User: The target is the bacterial chemotaxis protein CheW: MAVRERLNPDLLDDEDDDDMEDSQEGKYLTFLLNNEEYGIEIRYVTEIIGLQNITEVPDMPSFIKGVINLRGKVIPVMDVRLRFGMEYRVYDDRTCIIVINVREQPVGLIVDRVSEVLDIPPGQIEPTPEIRKDRGNRFLQGMGKAGEEVKLLLDAEKLLFHWE

The starting minibinder is: GLEESFRRALRFFVDTYGADRARIERFFRENREKLARLAAENYGFYARLDEDATLDELRAFLDRIR

Here is the predicted structure of the unmutated complex.
Amino acid sequence: MAVRERLNPDLLDDEDDDDMEDSQEGKYLTFLLNNEEYGIEIRYVTEIIGLQNITEVPDMPSFIKGVINLRGKVIPVMDVRLRFGMEYRVYDDRTCIIVINVREQPVGLIVDRVSEVLDIPPGQIEPTPEIRKDRGNRFLQGMGKAGEEVKLLLDAEKLLFHWE
Amino acid sequence: GLEESFRRALRFFVDTYGADRARIERFFRENREKLARLAAENYGFYARLDEDATLDELRAFLDRIR
Repeated sequence: MAVRERLNPDLLDDEDDDDMEDSQEGKYLTFLLNNEEYGIEIRYVTEIIGLQNITEVPDMPSFIKGVINLRGKVIPVMDVRLRFGMEYRVYDDRTCIIVINVREQPVGLIVDRVSEVLDIPPGQIEPTPEIRKDRGNRFLQGMGKAGEEVKLLLDAEKLLFHWE
Repeated sequence: GLEESFRRALRFFVDTYGADRARIERFFRENREKLARLAAENYGFYARLDEDATLDELRAFLDRIR
């Protein structure tokens, strides 16, 4: 189910309907990794939950921590720090799992903590700088400006499915 | 259900990360009862955007946990 509302349905006319069909466009859930703020498009987010007991799955990269049972469904869980090649961090009471759904595959993303919902219009998204060392720039769609601050915006498709 | 979601997860692991299908299937068989009993909520549930929350409710929730 989409959480999104149409922006202003009472003001719709024939020529502007397409501009208001996706009230989730330009909206991001932000979260922290290693004291940096990242964002993921709200359209992918289905739930935010606390840390769960994770059952390890064999033959997976270290960033695939395993699976959880979310209301009767087996959900893979990915540690985003490890996906980015960051050092492991001991989880604490602020650690969250952001559940996203991409290509009809739900995946829980372990992050240091969740932050806020921001509007970042497409015109305020710039390409990432060429190289961030070993931080996994290949999983970013760009950098979004929110006032004076810059948010690193994830490409959810690449985050989940890009593997050599 | 549990079986269907496992098949999705299996395809994800095999097709994306090259896992051994038979080994993942054995894992599910051996852990089925454990997985069926695990609850998904422990640090407290926070927001469920697909059924229980709007953007305003999500924003209020995020403000509470800061």

All structures and effects on binding here are computed, not measured.

Is binding preserved with leucine 38 to serine and asparagine 42 to serine?

Reply: Yes, predicted binding is essentially preserved. Binder position 42 gives up a hydrogen bond to the target's Gln52, and position 38 loses contacts that were already faint, suggesting that neither contributes much. The starting design remains the running best.

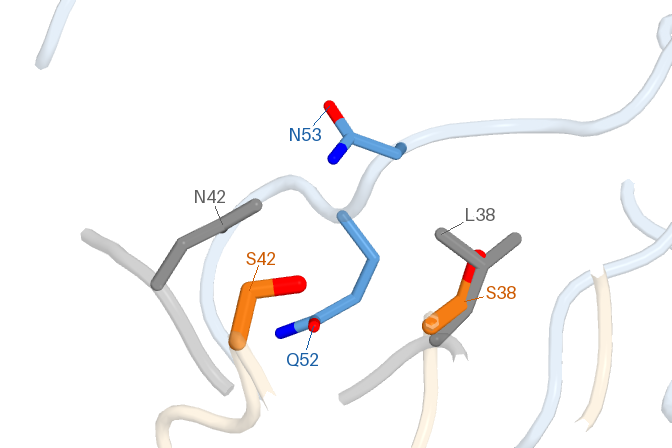
Leucine 38 to serine and asparagine 42 to serine near target Gln52 and Asn53, with old side chains gray, new ones orange and target residues blue. In every panel, a dashed line is a polar contact in that particular model; the text counts only contacts that most of the models share.

User: Would leucine 35 to asparagine and glutamate 51 to isoleucine be worth keeping?

Reply: No, predicted binding declines. The binder's Leu35, in helix 2, rests against target Thr55 and Val67 and makes a backbone hydrogen bond to Asn69. Asparagine offers only a hydrogen bond to Thr55, while binder Ile51 merely grazes the target. Losing nonpolar packing may be the cost.

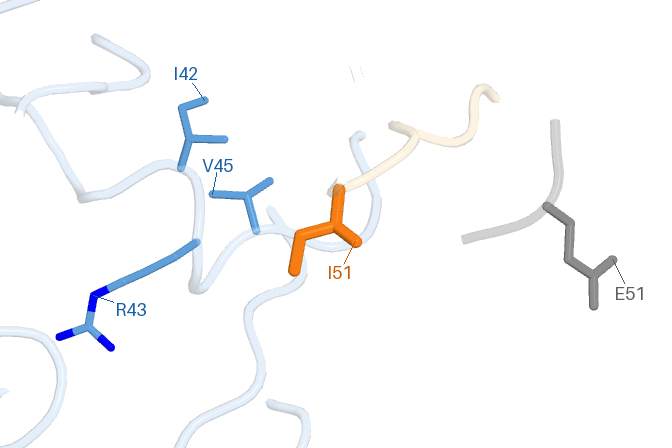
Glutamate 51 to isoleucine, with target Ile42, Arg43 and Val45.

User: Characterise the outcome of tyrosine 17 to glutamate, alanine 40 to glycine, leucine 49 to phenylalanine and threonine 54 to serine.

Reply: Predicted binding is severely impaired. In binder helix 1, Tyr17 lies against target Met60, Pro61, Phe63, Ile64 and Trp163 and hydrogen-bonds to the Leu160 backbone. Glutamate reaches only Pro61 and Trp163, and its charge probably suits this greasy patch poorly. Binder position 40 also loses its backbone bond to target Asn69, and broader packing by binder Phe49 fails to compensate.

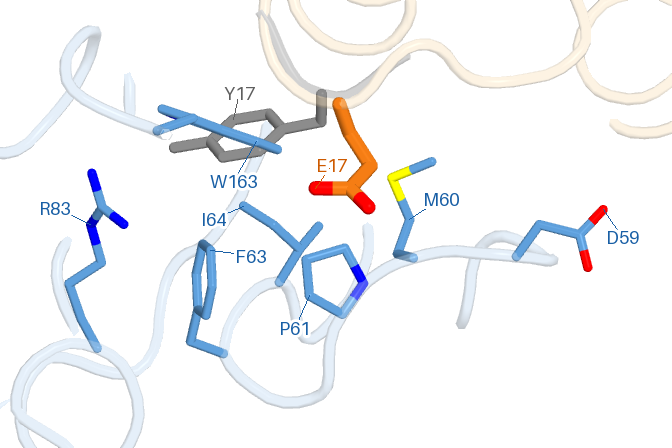
Tyrosine 17 to glutamate, with target Met60, Pro61, Phe63, Ile64 and Trp163.

User: Does binding survive aspartate 52 to alanine and isoleucine 65 to tyrosine?

Reply: Yes, it is predicted to stay about level. In binder helix 3, Ile65 only brushes target Val114, whereas tyrosine meets Arg94, Cys96, Arg113 and Val114 and hydrogen-bonds to the Arg94 backbone. Binder position 52 has no lasting contact either way. Why the added contacts bring no gain is unclear, and neither mutation is kept.

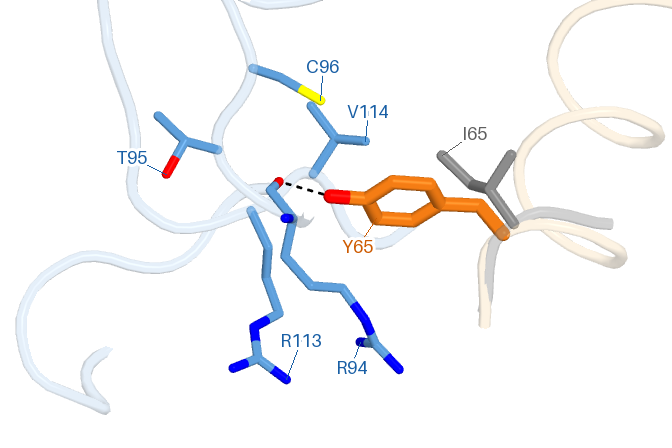
Isoleucine 65 to tyrosine, with target Arg94, Cys96, Arg113 and Val114.

User: Would it pay to adopt arginine 8 to glutamine, arginine 23 to threonine, alanine 36 to proline and leucine 55 to phenylalanine?

Reply: No, modelled binding weakens. Binder Gln8 keeps arginine's contacts and Phe55 adds packing, but Thr23 loses the salt bridge to target Asp59. Proline lacks the backbone hydrogen a helix needs, so it may distort helix 2. That would fit the neighbouring Leu35 letting go of target Val67 and Asn69.

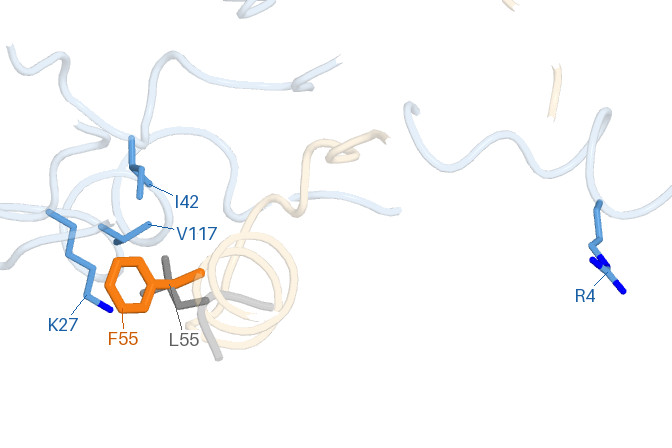
Leucine 55 to phenylalanine, with target Lys27, Ile42 and Val117.

User: What is the outcome of alanine 47 to phenylalanine and alanine 53 to glutamate?

Reply: Improved predicted binding. In the binder's strand, Ala47 hardly reaches the target, whereas Phe47 pairs its backbone with that of target Ile48. Binder Glu53 makes no stable contact, though the binder's loop gains contacts with target Gln52, Asn53 and Asn69. Phenylalanine favors strands and may steady the pairing, but neither mutation is tested alone. Both enter the running best.

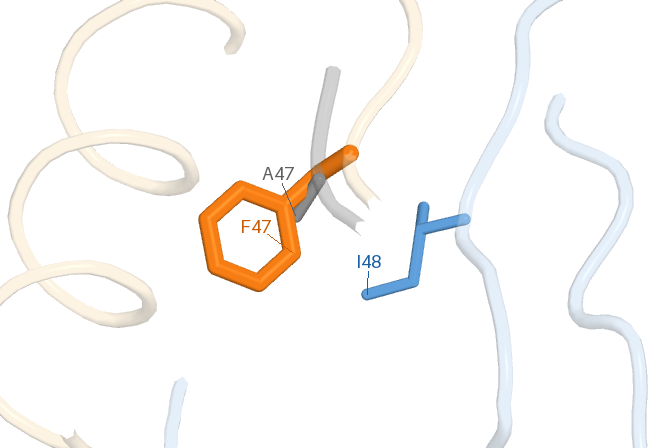
Alanine 47 to phenylalanine, with target Ile48.

User: Is binding preserved with leucine 2 to phenylalanine and arginine 23 to threonine?

Reply: Yes, essentially, in the prediction. Binder Phe2 still touches target Val74 but loses a backbone bond to Gly72. Binder Thr23 stays against target Pro58 without the Asp59 salt bridge, so that bridge appears dispensable. The running best stands.

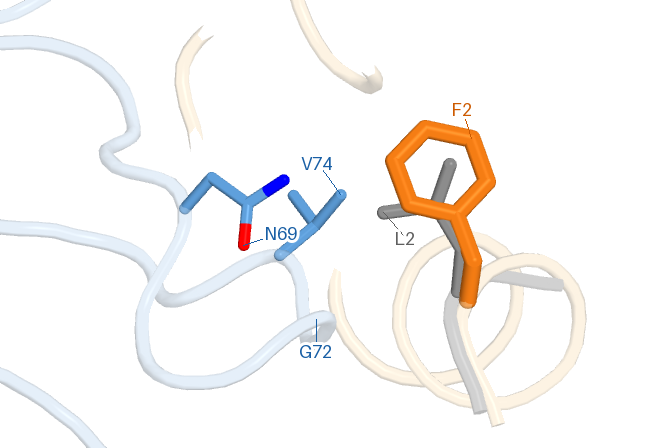
Leucine 2 to phenylalanine, with target Asn69, Gly72 and Val74.

User: Are arginine 8 to serine, tyrosine 17 to leucine, phenylalanine 27 to valine and tyrosine 46 to phenylalanine worth keeping?

Reply: No, computed binding falls. Binder Phe27 spans target Thr55 through Pro58 plus Val67, while the smaller valine reaches only Pro58. Binder Leu17 covers less of its hydrophobic patch, Ser8 loses a salt bridge to target Glu104, and binder Phe46 lacks the hydroxyl that bonded to target Arg71. Reduced packing is a plausible cause, though the effects cannot be separated.

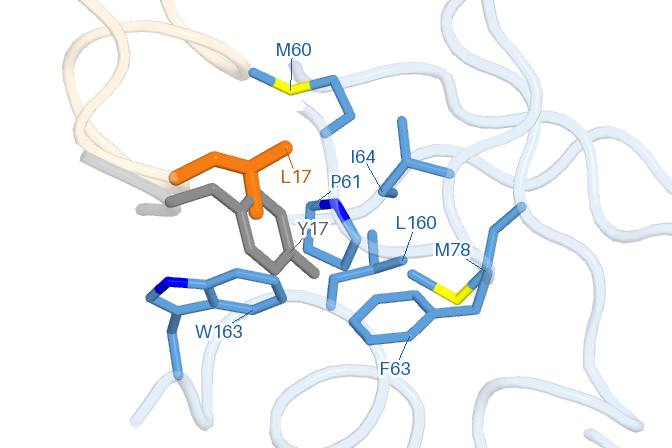
Tyrosine 17 to leucine, with target Met60, Phe63, Ile64 and Trp163.

User: Characterise the mutant with leucine 2 to phenylalanine and glutamate 41 to glutamine.

Reply: Predicted binding is about unchanged. Binder Phe2 again loses the backbone bond to target Gly72, and binder loop position 41 loses its hydrogen bond to target Asn53. Neither bond seems essential, and the mutations are not carried forward.

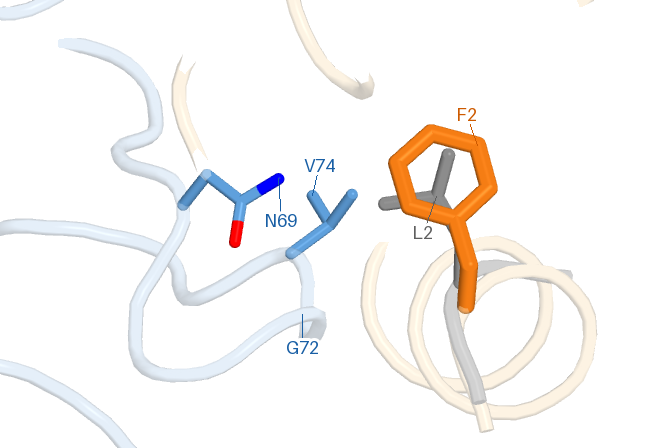
Leucine 2 to phenylalanine, beside target Asn69, Gly72 and Val74.

User: Is binding preserved with threonine 16 to isoleucine, glutamate 41 to glutamine, glycine 44 to arginine and threonine 54 to serine?

Reply: Preserved and improved, according to the prediction. Binder Ile16 meets target Phe161 as threonine did, but offers the ring a wholly nonpolar surface. In the binder's loop, Arg44 reaches target Asp93 and hydrogen-bonds to its backbone, where glycine had no steady partner. Either could explain the gain, since binder Gln41 and Ser54 make no lasting contact. All four join the running best.

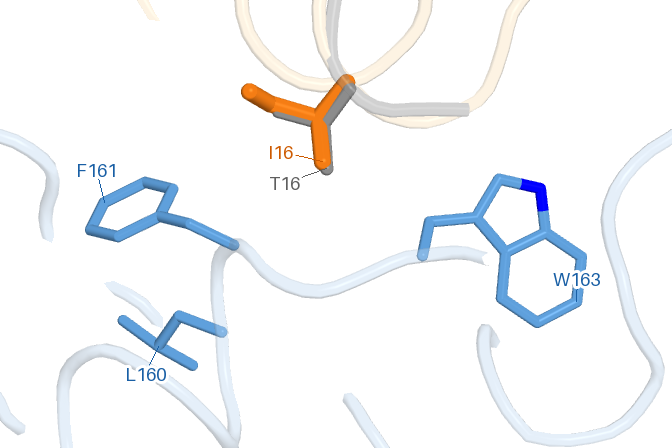
Threonine 16 to isoleucine, with target Leu160, Phe161 and Trp163.

User: Would arginine 23 to phenylalanine, arginine 44 to aspartate, tyrosine 46 to glycine and arginine 48 to lysine be worth adopting?

Reply: No, binding is expected to decline. Binder Tyr46 lies across target Glu47, Ile49 and Arg71; glycine gives up that packing and may loosen the strand. Binder Asp44 loses contact with target Asp93, whose charge it now shares. Binder Phe23 drops the salt bridge, while Lys48 behaves much like arginine.

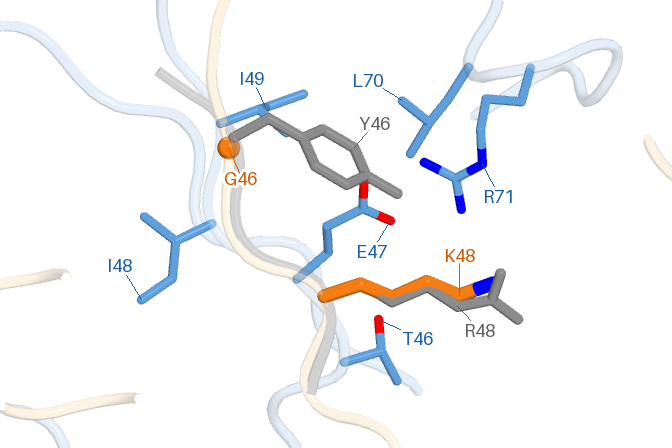
Tyrosine 46 to glycine and arginine 48 to lysine, with target Glu47, Ile48, Ile49 and Arg71.

User: How does binding fare with phenylalanine 12 to valine and phenylalanine 45 to threonine?

Reply: It is predicted to be impaired. Binder Phe12 sits among target Pro76, Gln105, Val107 and Phe161, of which valine retains only Gln105. Binder Phe45 covers target Ile49, Gly50 and Cys96 and pairs with the Gly50 backbone, but threonine keeps only Ile49. The smaller side chains probably leave one or both sites underfilled.

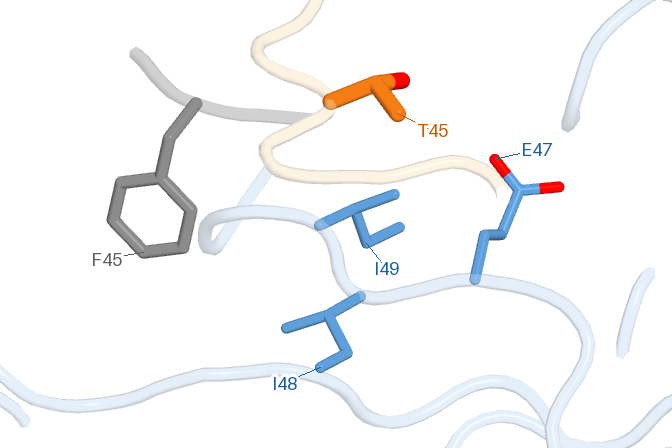
Phenylalanine 45 to threonine, with target Glu47, Ile48 and Ile49.

User: Does binding hold with phenylalanine 6 to isoleucine and aspartate 15 to glutamate?

Reply: Yes, modelled binding is much the same. Binder Ile6 settles against target Val74 as binder Leu2 leaves it, which may be an even trade. Binder position 15 has no steady partner with either acid. The running best is unchanged.

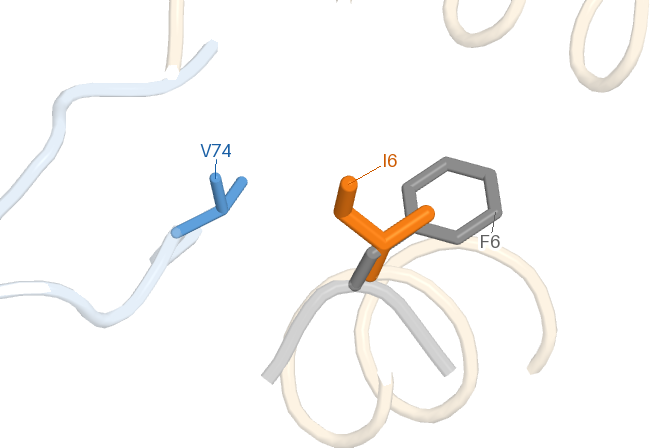
Phenylalanine 6 to isoleucine, with target Val74.

User: Would arginine 23 to valine, phenylalanine 28 to leucine, leucine 49 to histidine and leucine 58 to methionine be worth keeping?

Reply: No, predicted binding drops sharply. Binder Leu49 pairs its backbone with target Thr46, whereas histidine bonds to Gln24 and the Val45 backbone, possibly unfastening the strand's end. Binder Leu28 loses target Val74, and binder Val23 loses the salt bridge. Extra packing by binder Met58 does not offset this, and no single mutation can take the blame.

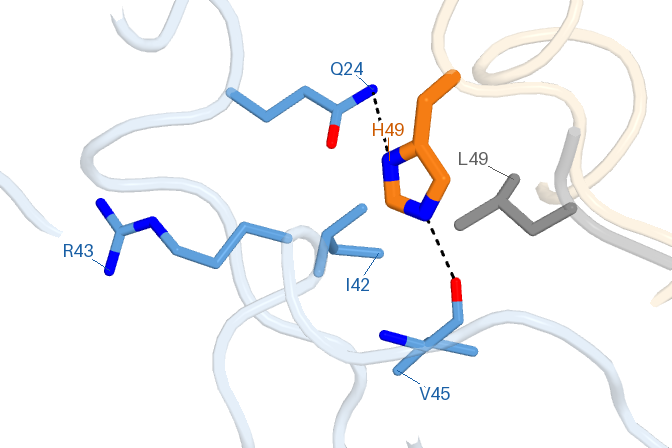
Leucine 49 to histidine, with target Gln24, Arg43 and Val45.

User: Characterise the outcome of tyrosine 17 to isoleucine and aspartate 50 to glutamate.

Reply: Computed binding is essentially unchanged. Binder Ile17 loses the hydrogen bond to target Leu160 but nestles against Pro61, Ile64 and Trp163, while binder Glu50 has no stable contact. Position 17 therefore seems to accept a nonpolar substitute, hinting that the earlier leucine mutant suffered from its other mutations. Neither change is kept.

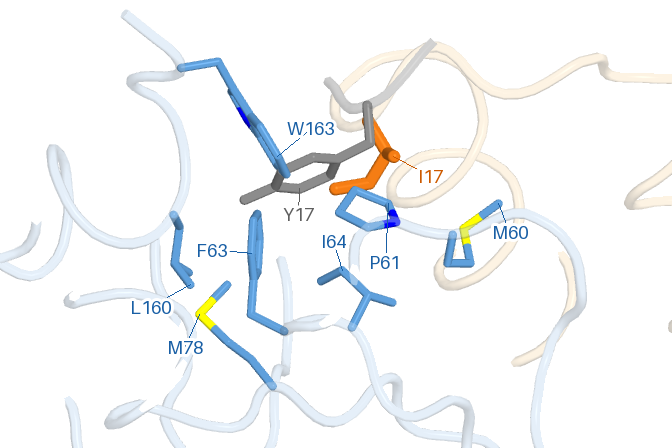
Tyrosine 17 to isoleucine, with target Pro61, Ile64, Leu160 and Trp163.

User: Is binding preserved with arginine 8 to serine, lysine 34 to asparagine, arginine 48 to asparagine and arginine 66 to glutamine?

Reply: Yes, predicted binding barely moves. Binder Ser8 exchanges the bonds to target Glu104 for a hydrogen bond to Gln105, and binder Gln66 bonds to the target backbone at Val114 and Ser115. Binder Asn48 removes a positive charge near target Arg71, and binder Asn34 loses only a glancing contact. These polar changes may be minor or may cancel, and the running best stays.

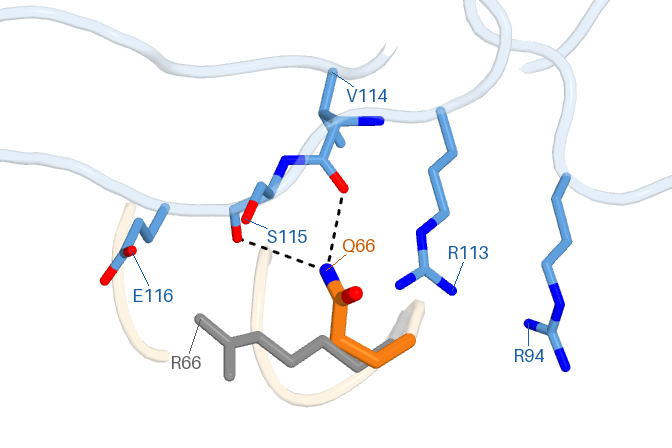
Arginine 66 to glutamine, with target Val114, Ser115 and Glu116.

User: Which design is best overall, and what does this target want?

Reply: The best predicted binder is: GLEESFRRALRFFVDIYGADRARIERFFRENREKLARLAAQNYRFYFRLDEDESLDELRAFLDRIR

It carries alanine 47 to phenylalanine and alanine 53 to glutamate, followed by threonine 16 to isoleucine, glutamate 41 to glutamine, glycine 44 to arginine and threonine 54 to serine. It is predicted to bind better than the start, with a confidently modelled interface.

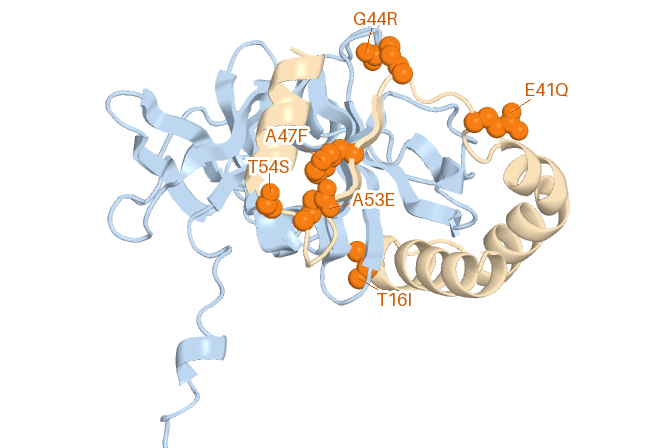
The final complex, with the target pale blue, the binder pale orange and side chains that differ from the start as orange spheres.

The predictions favor large nonpolar side chains on the binder's first two helices. Phe12, Phe13, Phe27 and Leu35 cover the target surface around Val57, Val67, Pro76 and Phe161. Binder position 17 accepts tyrosine or isoleucine against target Ile64 and Trp163.

They also favor a binder strand whose Phe45, Phe47 and Leu49 pair with the target backbone at Gly50, Ile48 and Thr46, with binder Tyr46 packed alongside. Binder Ile16 against target Phe161 and binder Arg44 reaching target Asp93 may add to this.

Because the mutations come in groups, individual roles remain inferences. The predictions argue against shrinking binder positions 12, 27, 45 and 46, placing acids at 17 or 44, putting polar residues at 35 or 49, and introducing proline into helix 2. The salt bridges from binder Arg8 and Arg23 appear far more negotiable than the hydrophobic packing and strand pairing.